# A helical minibinder against Erwinia DNA polymerase V

Target, DNA polymerase V from Erwinia (possibly a single domain): MARTYEIKSAFLNSIKRDATKGQVVNTSDFVKELEKVNHHFTRREANEWIDYYQPSWREYAEEGYELKRFFLMNMGYTR

Starting minibinder, 72 residues: SIETLARRVIAIGENAKDRDPDEVMAEMMTILLEMAKLAKDAGDDDETRTAIETAIEAHDRELDYIRRRRAS

The predicted pose of the binder on its target:
């Protein structure tokens, strides 16, 4: 329970505003936030976690080996 | 307030069965994002942590529901 909260909070804390995509997360920022709460994910583990636990997010770029960018899909939510 | 946002996430999950699951998940995630921003300003207190944990659990339950449907 506490470990699950820490990982999900780290993900939420890694989200950044992007002028074009709205809300984005990149792999390196998520890994850095996880390290702050003493969770040491590899890039692959971080990407796999996002793919599994965050279905509202889509990969839209890969900037290097296992360095991905995800954006939050706006499924008709227009406010 | 963070607590008000948590109640909204819970209510979304309770009324999700007649809605597009992708829209439900995106709406929940948007509210969780707002809660996390407020929590950074509020600091590390038990009420804030409980509200976020409750909303995360509701989001997790909806994810599990959607995955079971899609796996069938």
């Amino acid at each position: 329970m506490a470990r699950t909260y820490e990982i999900k909070s780290a993900f939420l804390n890694s989200i950044k505003r992007d002028a074009t995509k709205g809300q984005v997360v990149n792999t390196s920022d998520f890994v850095k936030e996880l390290e702050k709460v003493n969770h040491h994910f590899t890039r692959r583990e971080a990407n796999e976690w996002i793919d599994y636990y965050q279905p509202s997010w889509r990969e839209y770029a890969e900037e290097g080996y296992e360095l991905k960018r995800f954006f939050l899909m706006n499924m008709g939510y227009t406010r | 307030s963070i607590e008000t946002l948590a109640r909204r996430v819970i209510a979304i999950g309770e009324n999700a069965k007649d809605r597009d699951p992708d829209e439900v998940m995106a709406e929940m995630m948007t509210i969780l994002l707002e809660m996390a921003k407020l929590a950074k300003d509020a600091g590390d207190d038990d009420e804030t942590r409980t509200a976020i944990e409750t909303a995360i659990e509701a989001h997790d339950r909806e994810l599990d529901y959607i995955r079971r449907r899609r796996a069938s």

The target site combines a helical face bearing Y5, K8 and L12 with a largely nonpolar surface formed by Y52, Y53, P55, W57, L72 and M75. Binder helix 2 lays M25 against target P55, M29 against W57 and L72, and A36 against L12. Binder helix 3 gathers R49, I52 and E53 around target Y5, pairs D60 with target K8, and extends R67 to target Y52.

All structures and effects on binding here are computed rather than measured, reflecting how a structure prediction model judges the interface. Each round mutates the current lead, initially the starting design.

## Round 1: T30→V and E53→I

With T30→V in helix 2 and E53→I in helix 3, the binder is predicted to bind more weakly. Originally T30 rests on target Y77 and E53 on target Y5. Nonpolar replacements might seem suited to aromatic neighbours, but the variant cannot be placed reliably, so its contacts offer no explanation. The starting design remains the current lead.

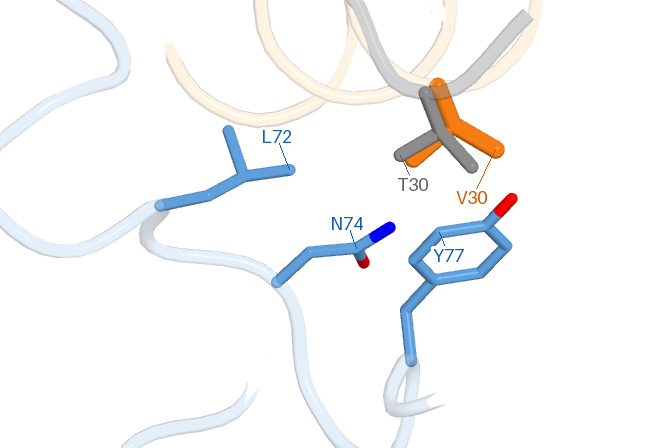
T30→V near target L72, N74 and Y77, with the old side chain gray, the new one orange and target residues blue. Only one of the repeated predictions is pictured each time, with dashes for its possible hydrogen bonds; the description keeps to bonds found in a majority of the models.

## Round 2: I56→F

I56→F in helix 3 makes the modelled interaction stronger. Isoleucine lies against target K8, whereas phenylalanine also reaches Y5 and L12. The broad ring probably covers this helical face more fully, including the hydrocarbon stem of the lysine. Elsewhere, binder E23 replaces T30 against target Y77. The mutation enters the current lead.

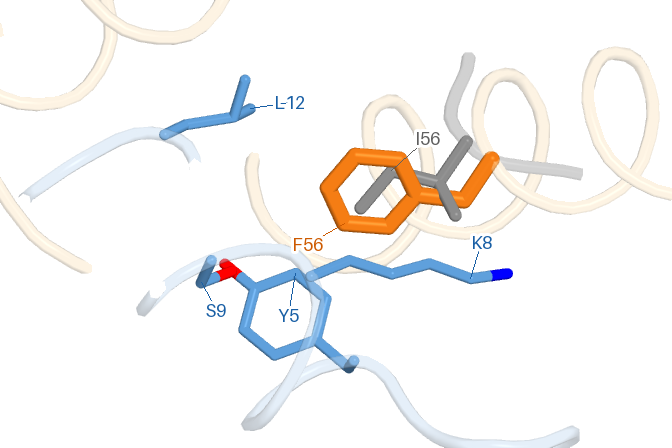
I56→F beside target Y5, K8, S9 and L12.

## Round 3: E23→R

E23→R in helix 2 is predicted to be tolerated, without gain. The side chain trades target Y77 for M75. Indifference to a charge reversal suggests that this stretch of the target has little charge preference here. E23 stays.

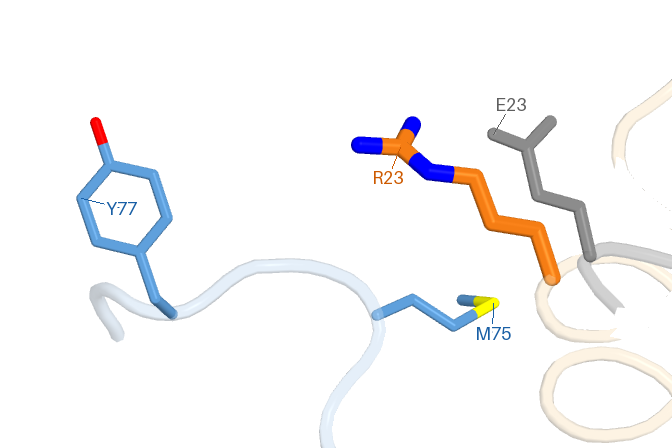
E23→R with target M75 and Y77.

## Round 4: M25→S

M25→S in helix 2 is predicted to be severely damaging. Methionine covers target P55 and makes a backbone hydrogen bond with S56. Serine hydrogen-bonds to target S56 but leaves the proline, and the binder shifts. Despite new packing on target L12 and P55, binder A26 loses target S56 and M75, and binder L63 loses target Y53. The long nonpolar side chain appears to help seat helix 2, and it is retained.

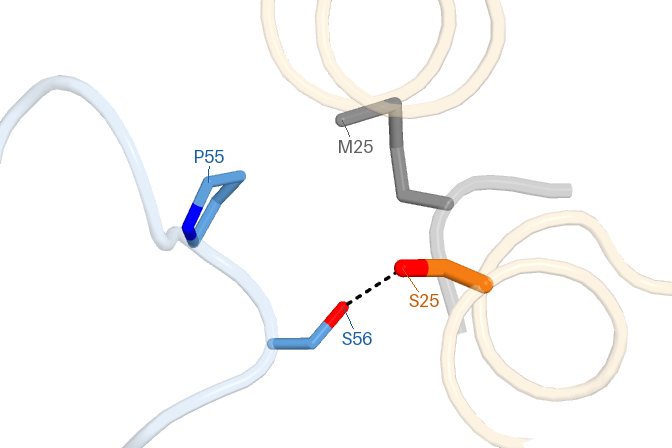
M25→S next to target P55 and S56.

## Round 5: E27→D and F56→S

Together, E27→D and F56→S leave predicted binding about the same. The shorter acid in helix 2 loses target Y77. Binder S56 gives up target L12 but still meets Y5 and hydrogen-bonds to K8, which also gains a hydrogen bond with binder H59. Polar contacts may compensate for the missing ring, although neither mutation is tested alone. The current lead is unchanged.

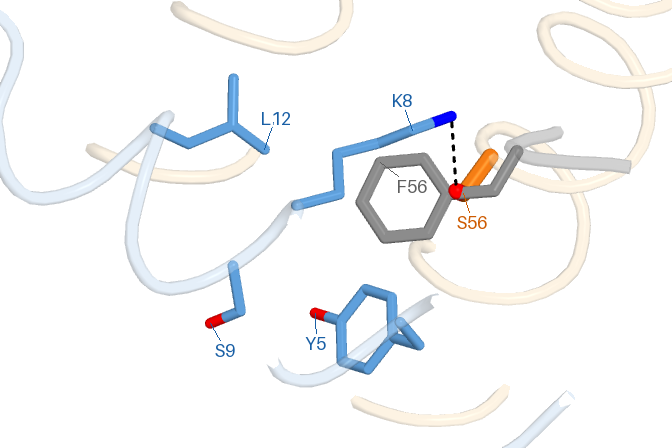
F56→S among target Y5, K8, S9 and L12.

## Round 6: R49→F and E53→L

The helix 3 pair R49→F and E53→L is strongly disfavored by the calculation. Both new side chains touch target Y5, as the old ones do, but binder I52 and F56 lose their hold on it. Added hydrophobic groups may therefore disrupt the existing fit around the tyrosine. Neither is kept.

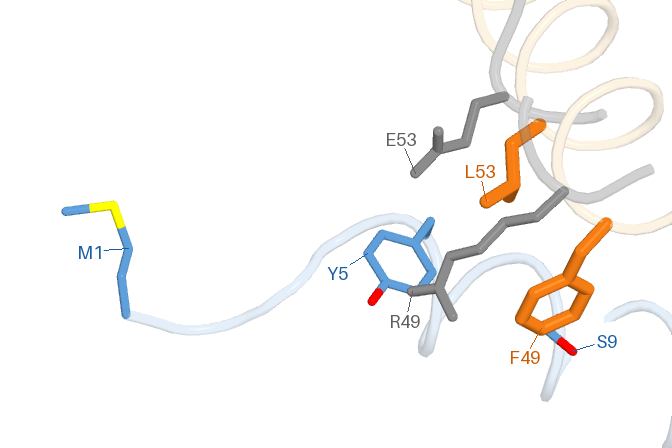
R49→F and E53→L with target M1, Y5 and S9.

## Round 7: L63→S

After L63→S in helix 3, the modelled interaction is about as strong as before. Leucine spans target Y53 and P55, while serine keeps only P55. The binder shifts, losing backbone hydrogen bonds with target S56 and contact with M75, but bringing its own L32 onto target L12. That packing may offset the losses. The current lead keeps L63.

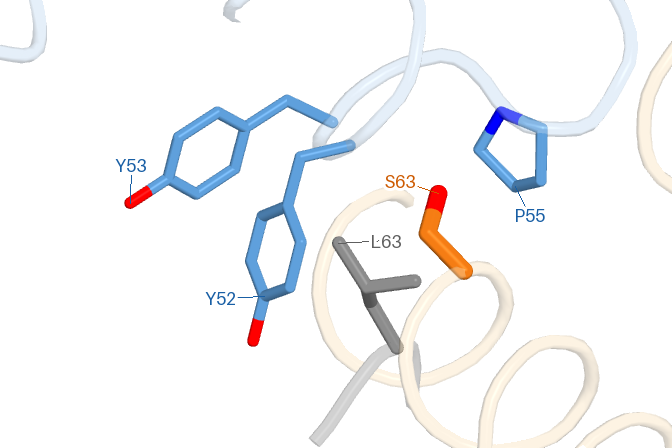
L63→S near target Y52, Y53 and P55.

## Round 8: R49→F

Carrying R49→F alone, the binder is predicted to bind far worse. Arginine lies against target Y5, but the variant has no dependable binding geometry. This mutation thus suffices for a large predicted loss without E53→L, and shows that a nearby tyrosine does not guarantee a good site for phenylalanine. It is discarded.

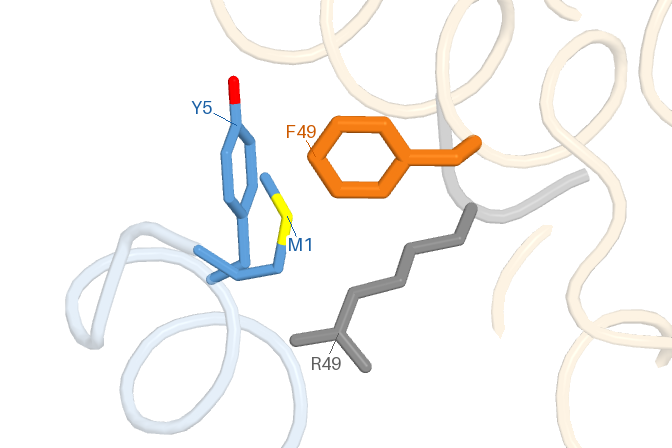
R49→F beside target M1 and Y5.

## Round 9: D60→N and R67→T

With D60→N and R67→T in helix 3, the modelled interaction gets much weaker. In the current lead, D60 forms a salt bridge with target K8, while R67 lies on target Y52 and hydrogen-bonds to its backbone. Asparagine lacks the charge and threonine the reach. Either could matter, but the variant's placement is too uncertain to tell. Both are rejected.

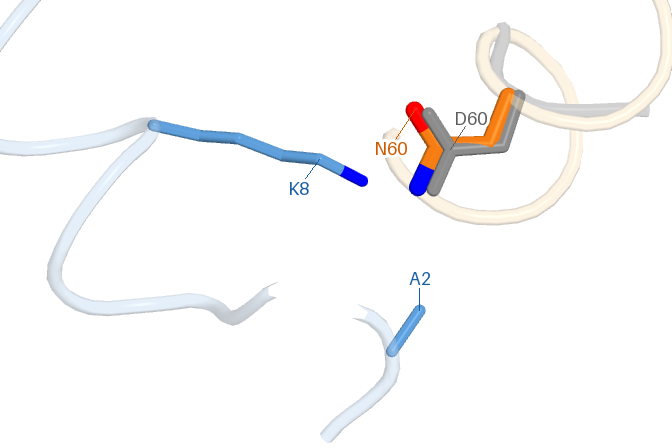
D60→N, with the variant superimposed on the earlier design's pose, near target A2 and K8.

## Round 10: R19→V and E34→Y

R19→V in a binder loop and E34→Y in helix 2 are predicted to be tolerated, with no real change. Valine only grazes target Y77, to which arginine hydrogen-bonds, and neither residue at position 34 engages the target consistently. The loop's hydrogen bond seems dispensable. The pair is not carried forward.

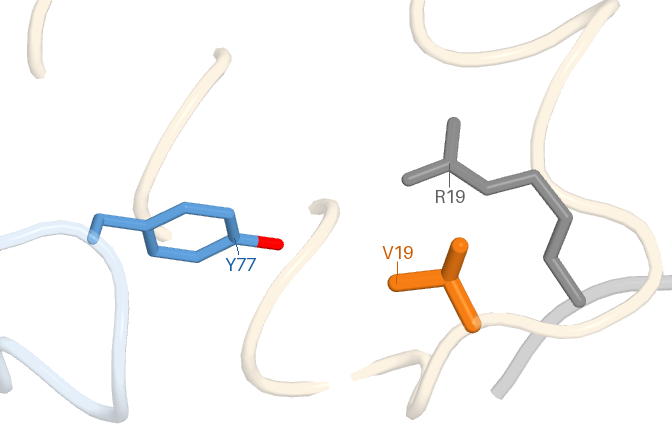
R19→V next to target Y77.

## Round 11: E53→R and H59→Q

The calculation disfavors E53→R combined with H59→Q, both in helix 3. Binder R53 retains little of the glutamate's contact with target Y5. Binder Q59 hydrogen-bonds to target K8, whereas histidine merely brushes target Y53 and Q54. Farther away, binder M25 and A26 lose their backbone hydrogen bonds with target S56. The gains apparently fail to cover the losses, and the current lead stands.

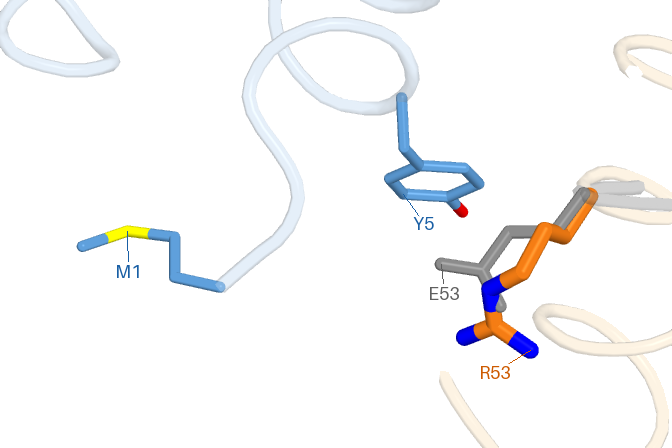
E53→R with target M1 and Y5.

## Round 12: A26→H and T30→Y

A binder with A26→H and T30→Y in helix 2 is predicted to bind about equally well. H26 nestles against target S56, M73 and M75 but lacks alanine's backbone hydrogen bond. Y30 reaches target L72, while binder M29 loses it. The larger residues seem to redistribute contact without improving it, and neither is adopted.

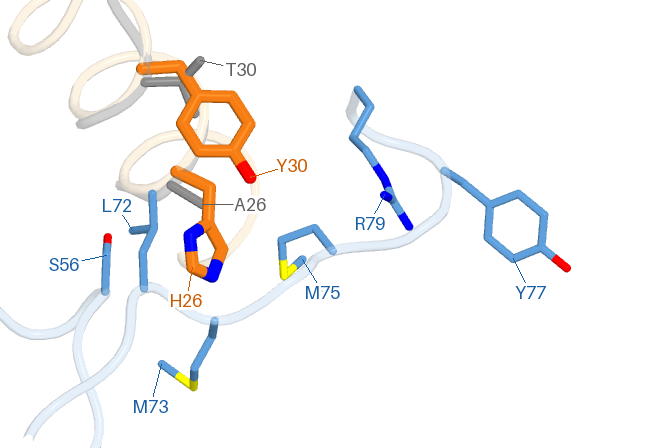
A26→H and T30→Y among target S56, L72, M73, M75, Y77 and R79.

## Round 13: D22→N and F56→A

D22→N with F56→A is predicted to be highly damaging. In helix 2, position 22 loses a marginal contact with target M75. Binder A56 makes a backbone hydrogen bond with target K8 but surrenders the ring's packing on Y5, K8 and L12. Unlike serine in round 5, alanine offers no side-chain hydrogen bond in exchange. That may explain the difference, though the lost charge at position 22 could also contribute. Both are dropped.

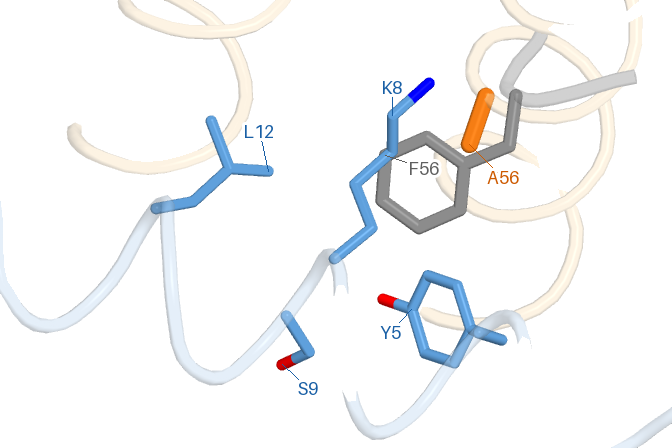
F56→A beside target Y5, K8, S9 and L12.

## Round 14: K40→I

K40→I in helix 2 makes the modelled interaction far weaker. Lysine only skims target N13, and the variant yields no trustworthy arrangement, so contacts do not explain the size of the effect. The position may prefer a flexible, polar side chain to a branched hydrophobe. The current lead is unchanged.

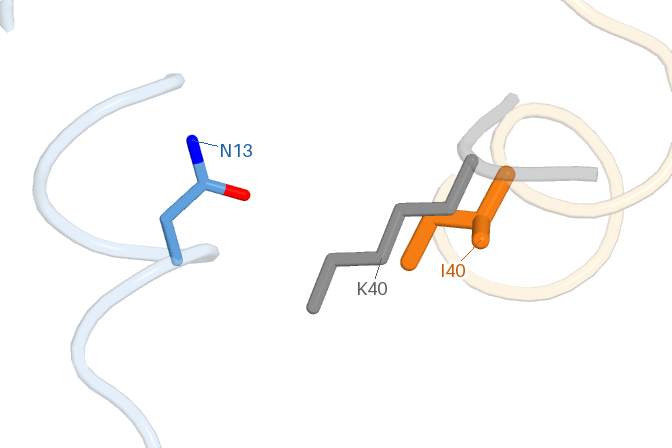
K40→I near target N13.

## Round 15: E53→R

On its own, E53→R is strongly disfavored by the calculation. Glutamate sits against target Y5, whereas the arginine variant has no reliable placement. Extra positive charge near binder R49 and target K8 is a possible cause. The milder loss in round 11 suggests that H59→Q cushions this mutation. E53 is retained.

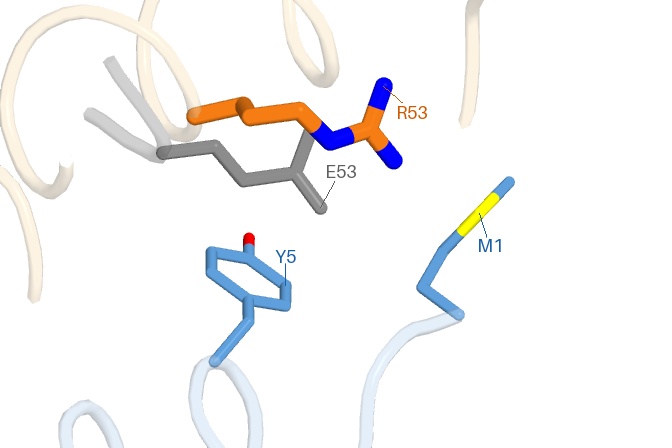
E53→R alongside target M1 and Y5.

## Round 16: L33→M and R49→H

With L33→M in helix 2 and R49→H in helix 3, the binder is predicted to bind more tightly. In the current lead L33 meets target I15, while the flexible methionine also reaches Q23 and L72. Histidine preserves contact with target Y5 and, unlike phenylalanine, remains polar. Binder K37 also ceases to sit near the like-charged target R17, and binder E23 leaves target Y77. The credit cannot be divided, and both mutations join the current lead.

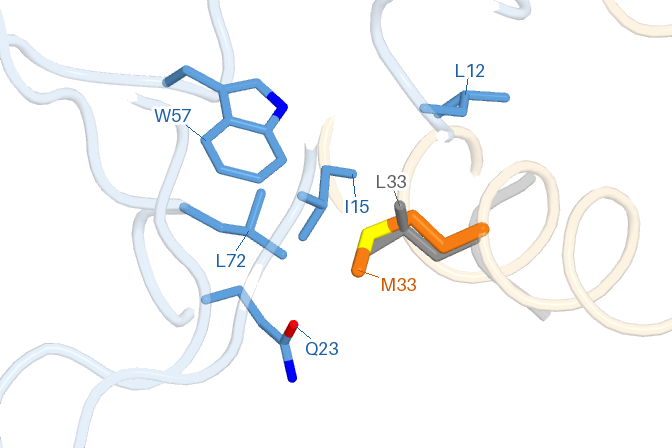
L33→M among target L12, I15, Q23, W57 and L72.

## Round 17: E23→F and R67→F

E23→F and R67→F give a binder predicted to bind much more weakly. Binder E23 has only glancing contact with target M75 and T78, whereas R67 hydrogen-bonds to the backbone of target Y52, which a phenyl ring cannot do. Rounds 3 and 9 also point toward R67, but its role is not isolated and the variant's geometry is uncertain. Neither mutation is kept.

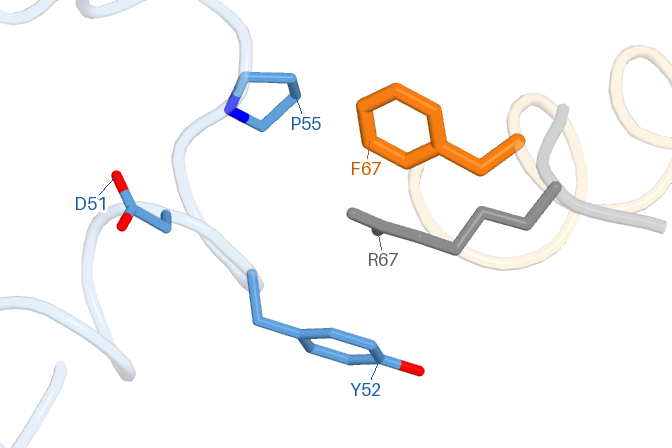
R67→F, with the variant overlaid on the earlier design's pose, near target D51, Y52 and P55.

## Round 18: D22→E and K40→R

D22→E and K40→R, both in helix 2, are together predicted to be advantageous. Where aspartate hardly reaches target M75, glutamate lies against P55 and M73 and forms a salt bridge with target R58. Arginine turns a faint contact with target N13 into a hydrogen bond. Elsewhere, binder M29 gains target L12, and binder D64 pairs with target R3. Each mutation preserves charge while extending reach, a plausible basis for their joint effect. Both are carried forward.

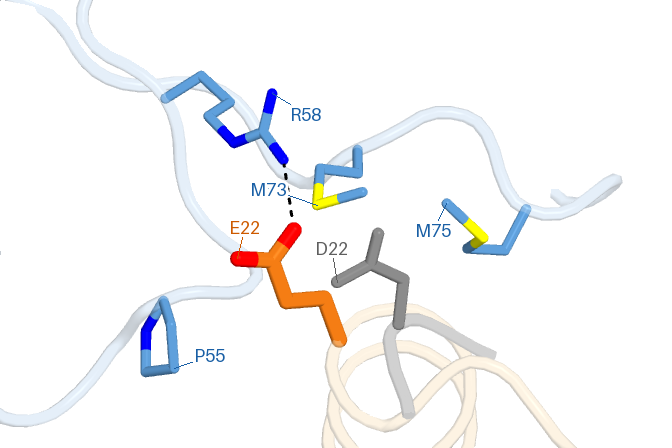
D22→E with target P55, R58, M73 and M75.

## The resulting design

The best design overall carries D22→E, L33→M, K40→R, R49→H and I56→F. It is predicted to bind far better than the start, and its interface is modelled with confidence.

Final sequence: SIETLARRVIAIGENAKDRDPEEVMAEMMTILMEMAKLARDAGDDDETHTAIETAFEAHDRELDYIRRRRAS

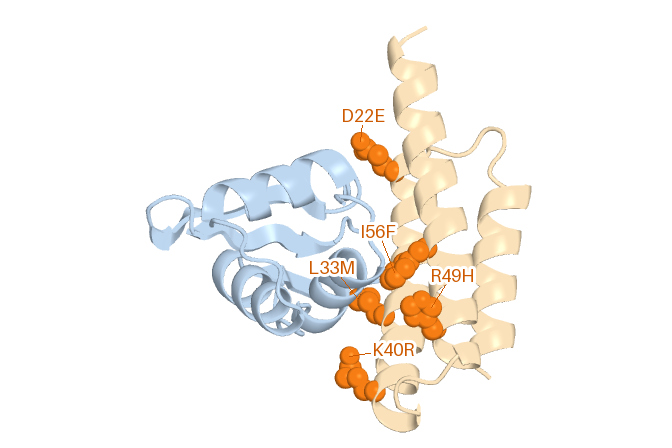
The whole final complex, with the target pale blue, the binder pale orange and side chains that differ from the start as orange spheres.

## What this target wants from a binder

Along binder helix 2, the predictions favor a nonpolar strip of M25, M29, L32, M33 and A36 facing target P55, W57, L72, L12 and I15. Long charged residues flank it: glutamate at 22 for target R58 and arginine at 40 for target N13, although their benefit is seen only as a pair.

On helix 3, the clearest computed preference is for phenylalanine over isoleucine at 56, across target Y5, K8 and L12. Around target Y5, the favored arrangement combines binder I52 with polar residues, H49 and E53. Acids at binder 60 and 64 complement target K8 and R3, and arginine at 67 supplies a hydrogen-bond donor for the backbone of target Y52.

The predictions argue against serine at binder 25, isoleucine at 40, phenylalanine at 49 and arginine at 53. Paired mutations also advise caution over alanine at 56 and replacement of D60 or R67. Binder positions 19, 23, 26, 27, 30, 34 and 63 each accept a substitution without predicted gain. Overall, the calculations favor fuller packing at positions that are already nonpolar, with the polar residues around them kept polar.